The target is a bacterial toxin of the RelE/ParE family, from a type II toxin-antitoxin system, and the sequence shown may be only one domain of it. In such systems the toxin is normally held in check by a partner antitoxin.

Target sequence: MTGSMQIAFLETAQGELDGAIEYYNRERHSLGDEFLIEVLRALDRIAAFPEAWPQFSTRTRRCLLKRFPYGIIYQYSGNSILVIAVAHLHRKPDYWKRRHRV

The site combined a helical stretch (L40, R41, D44, R45, A47, A48), a loop running from F49 through W53 to Q55, and a neighbouring patch of R61, L64, L65 and K66. It therefore offered positive charge from the arginines and lysine, one acidic residue in D44, and greasy surface around F49, W53 and the leucines.

The binder was a nanobody, numbered, like the target, sequentially along its chain.

Starting nanobody: QVQLQESGGGLVQAGGSLRLSCAASAATFSIDAMGWYRQAPGKERAAAAAAAADGDTGAADSVKGRFTISRDNAKNTVYLQMNSLKPEDTAVYYCAASVFLSLGKAYWGQGTQVTVSS

Predicted structure:
């Protein structure tokens, strides 16, 4: 049985994604597109093996991007993935934990 | 499109070891994550370990330190070395793989039985 995992972003996580893409495009032509591709690959890995990646807090897990200093922080429940943050690894820890009881 | 062939299951005494193999038949550049799920009797299928094409690996907390995943990208093959097996590791083990940029689509093998006797 093959099924699709449902993936959604918190509004602030979507903003972080959009902002990172814009930042990298300003750094170099099409670099933001490369960032987006890396995020999509991380989402594929999360959807395929949602419980294999390290726990980040009691209710979240983190999947790291290889080429960029970012992690995808997500919750997994049932057939659903909720992206809590697209977090820069060098920002202060826990700034995202104030989002919706995470 | 993607065919997964598991091997290496069987019956083993508690404390023993098994090595599972899974070979994928597909265009080699299309497969990203490969790994193992397991389904114990009466339980939901759960991820055990995964290896990405770029070398990242992960394992569920319940098997860390006992199970080691490795991958041969040239052969599109993933291996699960299972050591210090316990009766609670008894399950059908399923190979699974994702294709690049498929967002939520996974391919599954037919499964191989692992039975750990006390």
């Amino acid at each position: 049985m093959t099924g699709s995992m449902q993936i959604a972003f918190l509004e602030t996580a979507q903003g972080e994604l959009d902002g990172a893409i814009e930042y990298y495009n300003r750094e170099r032509h099409s670099l933001g597109d490369e960032f987006l591709i890396e995020v999509l690959r991380a989402l594929d890995r999360i959807a395929a093996f949602p419980e294999a990646w390290p726990q980040f807090s009691t209710r979240t897990r983190r999947c790291l991007l290889k080429r960029f200093p970012y992690g995808i922080i997500y919750q997994y429940s049932g057939n659903s993935i909720l992206v809590i943050a697209v977090a820069h690894l060098h920002r202060k820890p826990d700034y995202w934990k104030r989002r919706h009881r995470v | 499109q993607v065919q997964l062939q598991e091997s290496g299951g069987g019956l083993v005494q508690a404390g023993g070891s098994l090595r599972l193999s899974c070979a994928a038949s597909a265009a080699t550049f299309s497969i990203d994550a490969m790994g193992w799920y397991r389904q114990a009797p009466g339980k939901e299928r759960a991820a055990a370990a995964a290896a990405a094409a770029d070398g990242d690996t992960g394992a569920a907390d319940s098997v860390k330190g006992r199970f080691t995943i490795s991958r041969d990208n040239a052969k599109n093959t993933v291996y699960l070395q299972m050591n210090s097996l316990k009766p609670e590791d008894t399950a059908v083990y399923y190979c699974a793989a994702s294709v690049f940029l498929s967002l939520g689509k996974a391919y599954w093998g037919q499964g191989t039985q692992v039975t750990v006797s006390s």

In the starting model, CDR1 placed D32 against the target's R45 and A33 against F49. In CDR2, A50 rested on F49 and W53, D54 faced R45 and K66, and the backbone of A59 paired with that of A52. In CDR3, F100 lay on R41, while the backbones of L101, S102 and L103 hydrogen-bonded to D44. Framework Y37 reached the backbone of A48.

Both the structures and the verdicts on binding were computed, and nothing here was measured in a laboratory. Each candidate was compared with the reference, meaning the best design so far.

Candidate 1: D32E

The binder bearing D32E was predicted to stick to the target better than the reference. In CDR1, D32 had formed a salt bridge with the target's R45. E32 kept that bridge, added one to R41 and also touched D44. The longer acidic side chain probably served two arginines where the shorter one served one. E32 was carried forward.

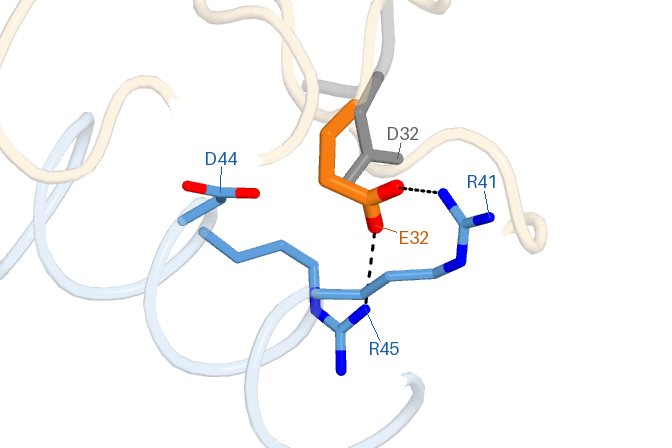
The D32E mutation, with the old side chain in gray, the new one in orange and the target's R41, D44 and R45 in blue. In every panel, a dashed line is a polar contact in that particular model; the text follows the consensus of the predictions, so the two can differ.

Candidate 2: V99L and A106K

This CDR3 pair was annotated as affinity-enhancing by the predictions. L99, like V99 before it, only grazed the target's D44. A106 had made no lasting contact, whereas K106 lay against A48. The longer lysine side chain may have added useful contact, but the two mutations were not separated, so neither earns the credit. Both joined the reference.

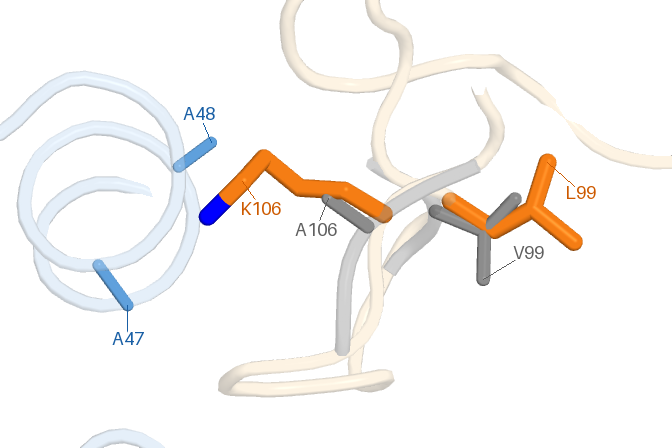
The V99L and A106K mutations near the target's A47 and A48.

Candidate 3: E32I and D54V

When E32I and D54V were introduced into the reference, predicted binding was greatly weakened. I32 still touched the target's D44 and R45 but could form no salt bridge. In CDR2, D54 had contacted K66 and bridged R45, and V54 kept no lasting contact. Losing two acidic side chains beside a basic surface is a plausible cause, though the pair does not show how much each mattered. The reference kept E32 and D54.

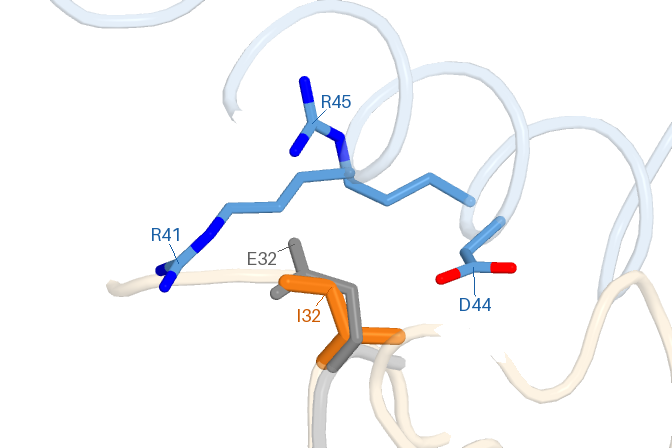
The E32I mutation near the target's R41, D44 and R45.

Candidate 4: G35I and F100R

The binder bearing G35I and F100R was predicted to stick to the target far worse than the reference. G35, in CDR1, had only brushed the target's F49, while I35 pressed on A48. In CDR3, F100 had covered I37 and R41, and R100 stayed on R41 despite their like charges. Contacts from A33 and Y37 were also lost. The bulk added at a glycine may have disturbed the fit, but the pair leaves this unresolved. Neither mutation was kept.

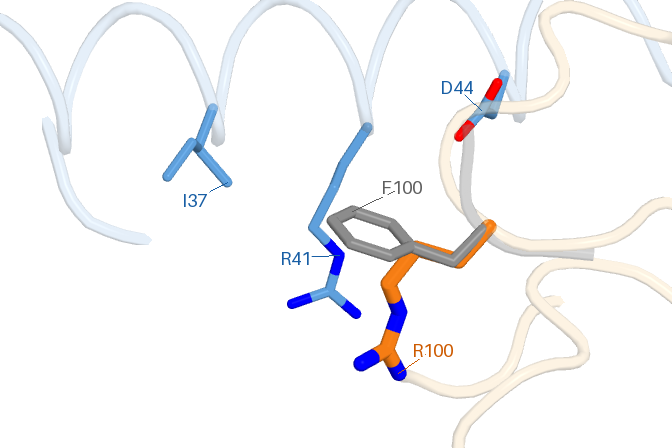
The F100R mutation near the target's I37, R41 and D44.

Candidate 5: A33V

Variant A33V was annotated as affinity-enhancing in the computed comparison. This CDR1 residue touched the target's R45 and F49 both before and after the change, so the list of partners did not grow. Valine's larger nonpolar side chain probably covered F49 more fully than alanine's. V33 was carried forward.

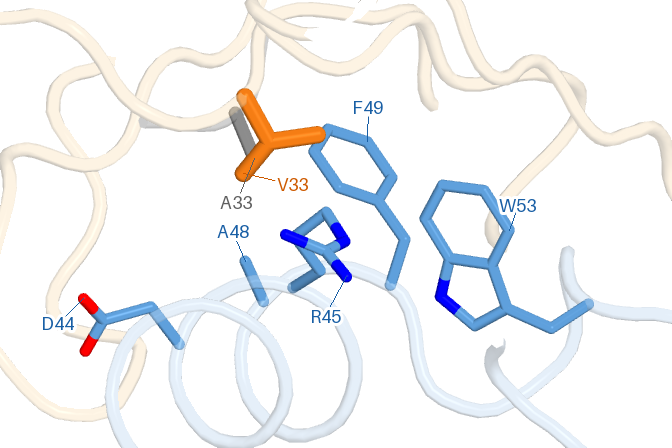
The A33V mutation near the target's D44, R45, A48, F49 and W53.

Candidate 6: S98A

When S98A was introduced into the reference, predicted binding was left essentially unchanged. This CDR3 residue skimmed the target's A48 as serine and again as alanine. The binder's K106 lost a hydrogen bond to the backbone of A48 in this model, without a visible penalty. The serine hydroxyl had no recorded role at the interface, which fits the flat result. The reference kept S98.

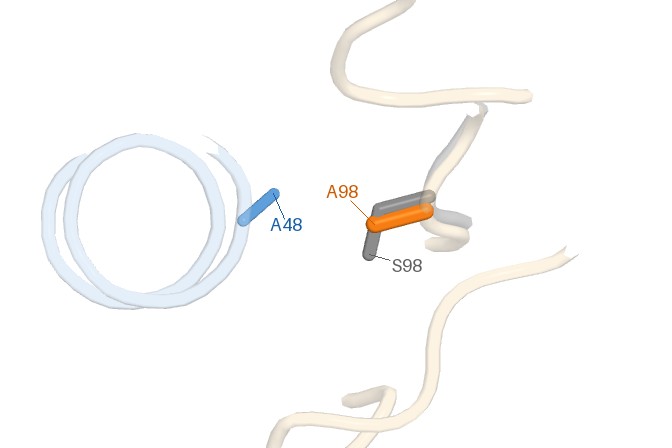
The S98A mutation near the target's A48.

Candidate 7: A50S

The binder bearing A50S was predicted to stick to the target far worse than the reference. A50, in CDR2, had rested on both the target's F49 and W53, and S50 kept only F49. The likely reason is that a polar hydroxyl suits this aromatic surroundings less well than a plain methyl group. The reference kept A50.

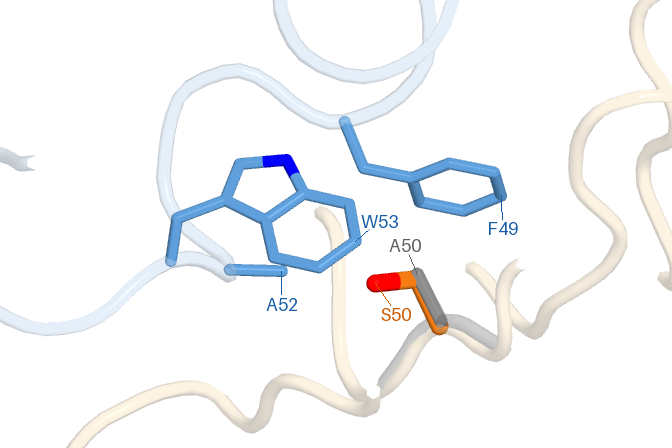
The A50S mutation near the target's F49, A52 and W53.

Candidate 8: T28G

Variant T28G was annotated as affinity-preserving by the predictions. T28, early in CDR1, had no lasting contact with the target, and neither did G28. That distance probably explains the small effect. A backbone hydrogen bond from the binder's D54 to the target's K66 disappeared from the model, again without apparent cost. The reference kept T28.

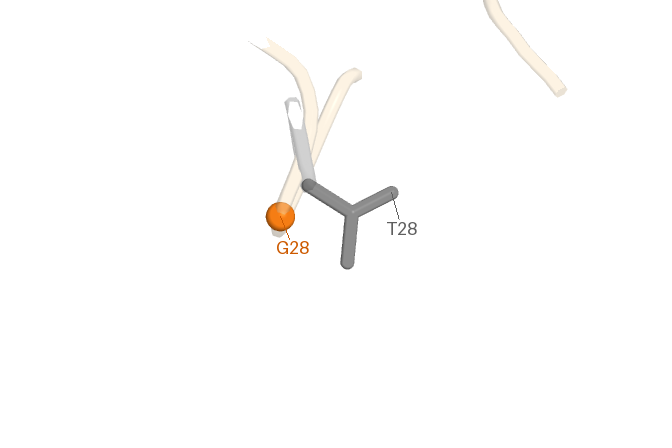
The T28G mutation, with no target residue close enough to be drawn.

Candidate 9: D56L and L101Y

When D56L and L101Y were introduced into the reference, predicted binding was left essentially unchanged. In CDR2, D56 had only grazed the target's W53, while L56 lay against it. In CDR3, Y101 kept L101's contact with L40 and its backbone hydrogen bond to D44. Because that bond comes from the backbone, it could survive a change of side chain. The reference kept D56 and L101.

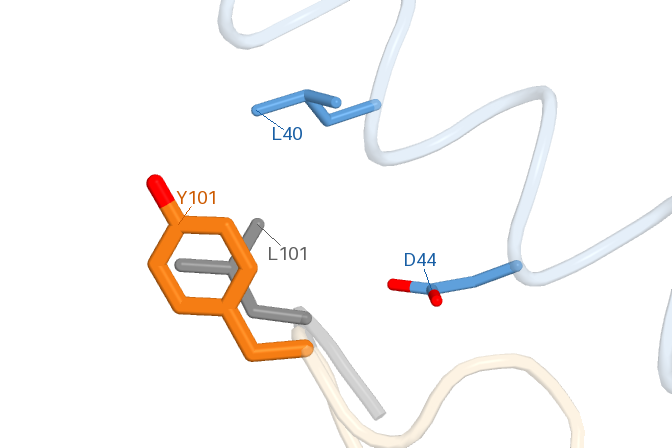
The L101Y mutation near the target's L40 and D44.

Candidate 10: D56L

The binder bearing D56L alone was predicted to stick to the target about as well as the reference. This time L56 rested on the target's L64 instead of grazing W53 as D56 had. The binder's D54 also came near E38, a residue of like charge. The new greasy contact may have been offset by that repulsion, though the contacts do not settle it. The reference kept D56.

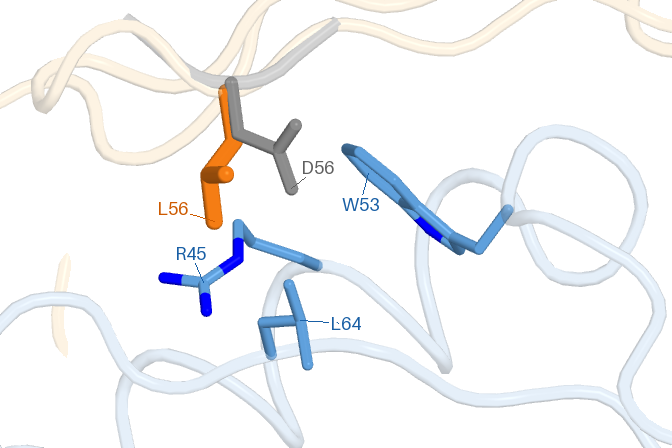
The D56L mutation near the target's R45, W53 and L64.

Candidate 11: E32D

Variant E32D was annotated as strongly affinity-lowering in the computed comparison. E32 had bridged both R41 and R45 on the target and touched D44, while D32 held only R45. The shorter side chain probably could not serve both arginines. Contacts made by the binder's F100 and K106 were also lost. The reference kept E32.

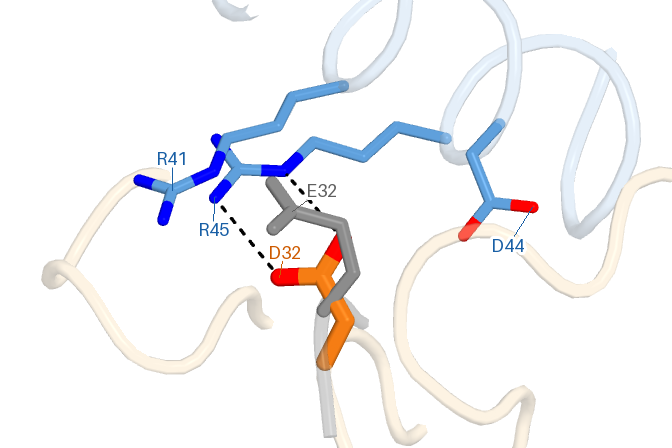
The E32D mutation near the target's R41, D44 and R45.

Candidate 12: L99V and F100W

When L99V and F100W were introduced into the reference, predicted binding was weakened. V99 grazed the target's D44 just as L99 had. W100 stayed on R41 but gave up I37, and the binder's E32 lost its touch on D44. These modest shifts do not clearly explain the result, and the pair does not show which mutation mattered. The reference kept L99 and F100.

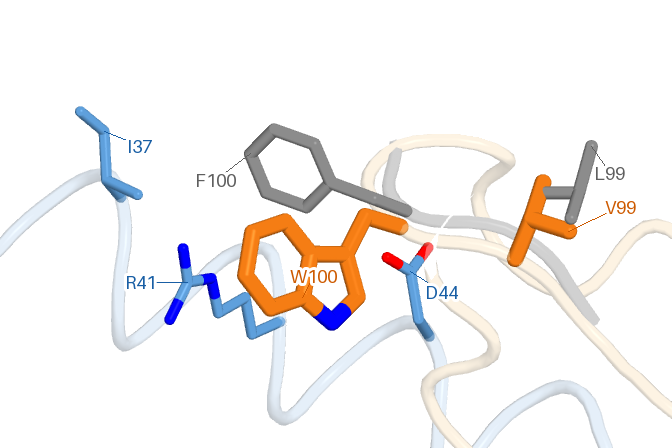
The L99V and F100W mutations near the target's I37, R41 and D44.

Candidate 13: S98R and F100L

The binder bearing S98R and F100L was predicted to stick to the target far worse than the reference. R98 gained contact with the target's D44 and A48, while L100 kept R41 but lost I37. The backbone hydrogen bond from the binder's L103 to D44 also vanished, which may have contributed. The contacts alone do not account for so large a drop. Neither mutation was kept.

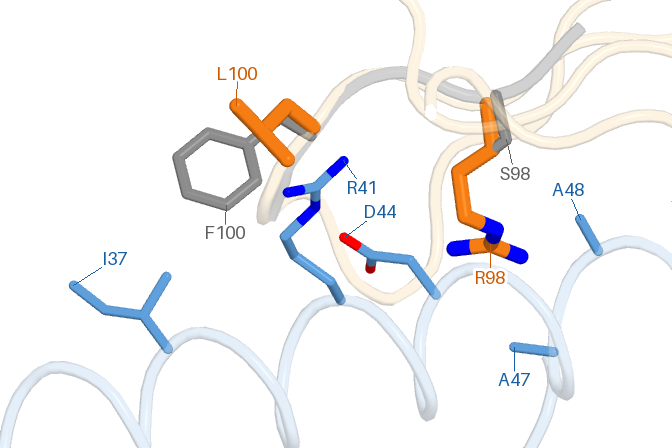
The S98R and F100L mutations near the target's I37, R41, D44, A47 and A48.

Candidate 14: E32D and S102I

This pair was annotated as strongly affinity-lowering by the predictions. D32 again bridged only the target's R45, not R41. In CDR3, S102 had made a backbone hydrogen bond to D44, and I102 merely grazed it. E32D had already proved costly alone, so it probably accounts for much of the loss, while the share due to S102I is unknown. The reference was unchanged.

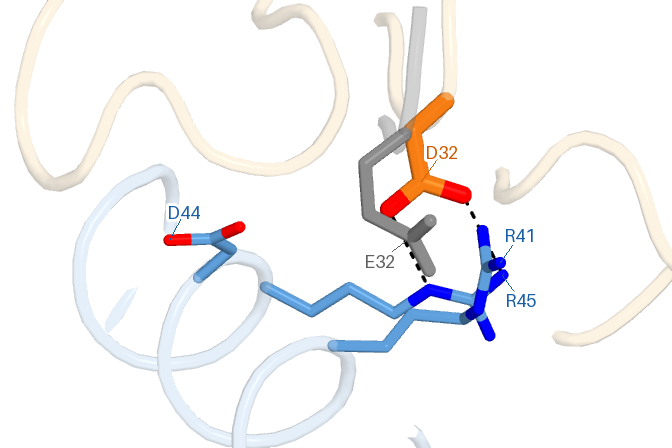
The E32D mutation near the target's R41, D44 and R45.

Candidate 15: G58E and G104K

When G58E and G104K were introduced into the reference, predicted binding was greatly weakened. In CDR2, E58 pressed on the target's A52, W53 and P54, where G58 had only skimmed the first two. In CDR3, K104 moved to M5. Meanwhile the binder's A50 lost W53, and A59 lost its backbone pairing with A52. Added bulk at these glycines may have shifted the binder, but the pair does not isolate either one. Both glycines stayed.

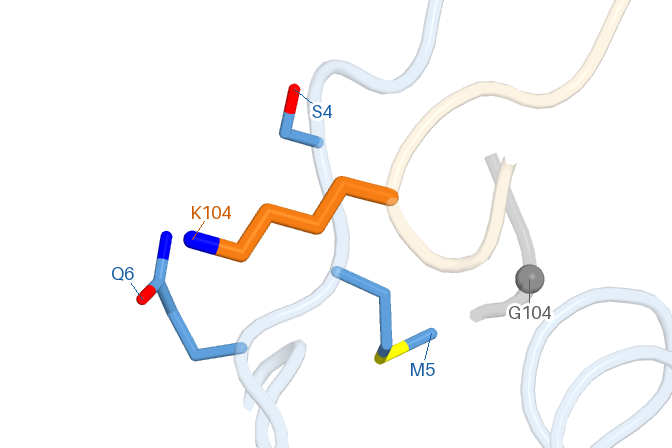
The G104K mutation near the target's S4, M5 and Q6, with the old binder laid onto the new pose.

Candidate 16: G35A

The binder bearing G35A was predicted to stick to the target far worse than the reference. A35 touched the target's F49 more firmly than G35 had, yet the binder's E32 lost its contact with D44, and S102 lost its backbone hydrogen bond there. Even one added methyl group seems to have been too much at this position. The reference kept G35.

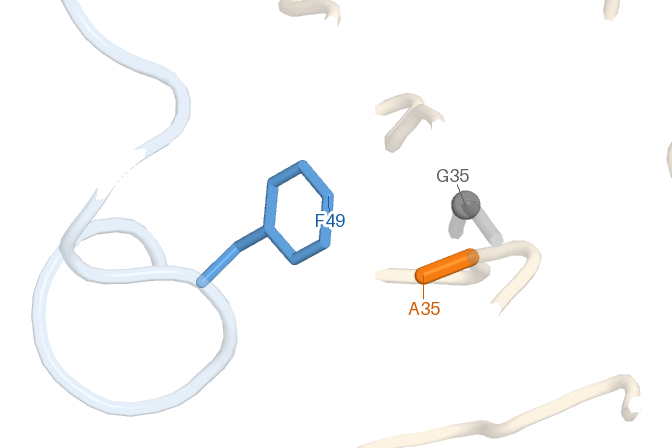
The G35A mutation near the target's F49.

Candidate 17: G58L

Variant G58L was annotated as strongly affinity-lowering in the computed comparison. L58 gained contact with the target's A52 and W53. In exchange, the binder's A50 lost W53, and A59 lost its backbone pairing with A52. A bulky side chain here probably displaced contacts worth more than those it made. The reference kept G58.

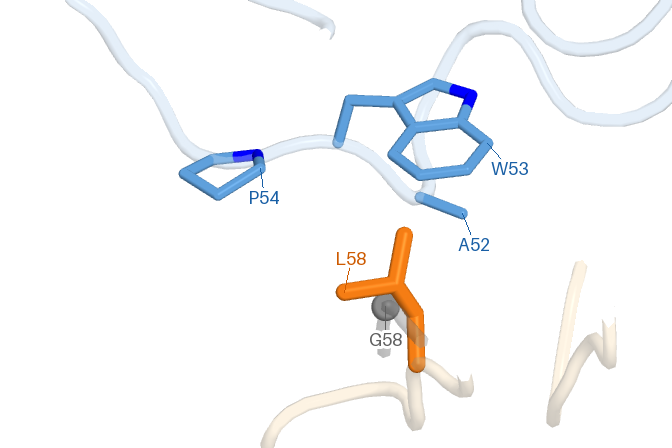
The G58L mutation near the target's A52, W53 and P54.

Candidate 18: D54W and F100R

When D54W and F100R were introduced into the reference, predicted binding was improved. D54 had touched only the target's K66, while W54 spread over L64, L65 and K66. R100 still lay on R41 despite the like charge, and gave up I37. Tryptophan's large nonpolar surface probably suited the two leucines, but the mutations were not tested apart. Both were carried forward.

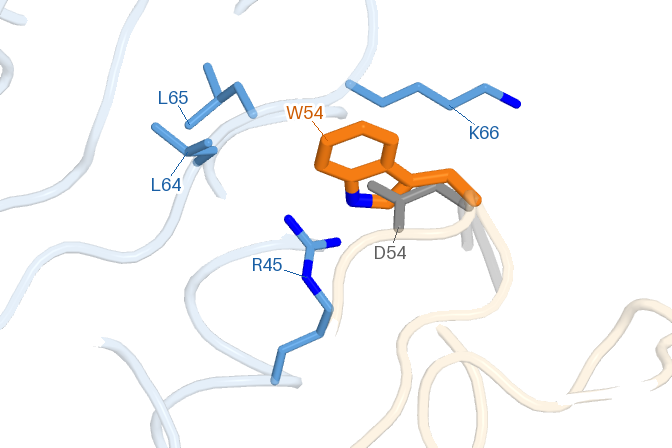
The D54W mutation near the target's R45, L64, L65 and K66.

This last reference was the best design overall, combining D32E, A33V, D54W, V99L, F100R and A106K. It was predicted to bind far better than the starting nanobody, through a confidently modelled interface.

Final nanobody: QVQLQESGGGLVQAGGSLRLSCAASAATFSIEVMGWYRQAPGKERAAAAAAAAWGDTGAADSVKGRFTISRDNAKNTVYLQMNSLKPEDTAVYYCAASLRLSLGKKYWGQGTQVTVSS

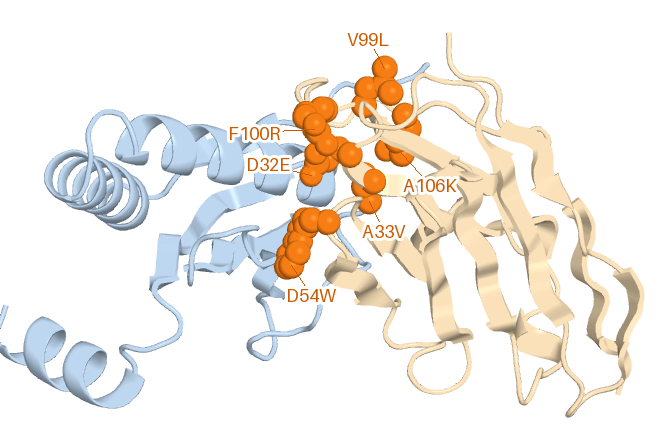
The whole final complex, with the target in pale blue, the binder in pale orange and the side chains that differ from the start as orange spheres.

What this target wants from a binder

The predictions favor an acidic side chain at position 32 that is long enough to reach both R41 and R45 on the target. Glutamate did this, while aspartate fell short. Position 33 favors a compact nonpolar residue against F49, with valine ahead of alanine. Position 50 favors small, nonpolar alanine beside F49 and W53, and serine was costly.

Position 54 can host a broad aromatic side chain over L64, L65 and K66, although tryptophan was tested only together with F100R. Position 100 remains open, since arginine appeared in both a losing and a winning pair. Lysine at 106 looks useful beside A48, but it arrived with V99L.

The backbones of L101 and L103 hold D44, and that of A59 holds A52, so the loop shapes deserve protection. Avoid filling G35 or G58, where even contact-gaining side chains came with large predicted losses. Positions 28, 56 and 98 tolerated the single changes tried, and offered little gain.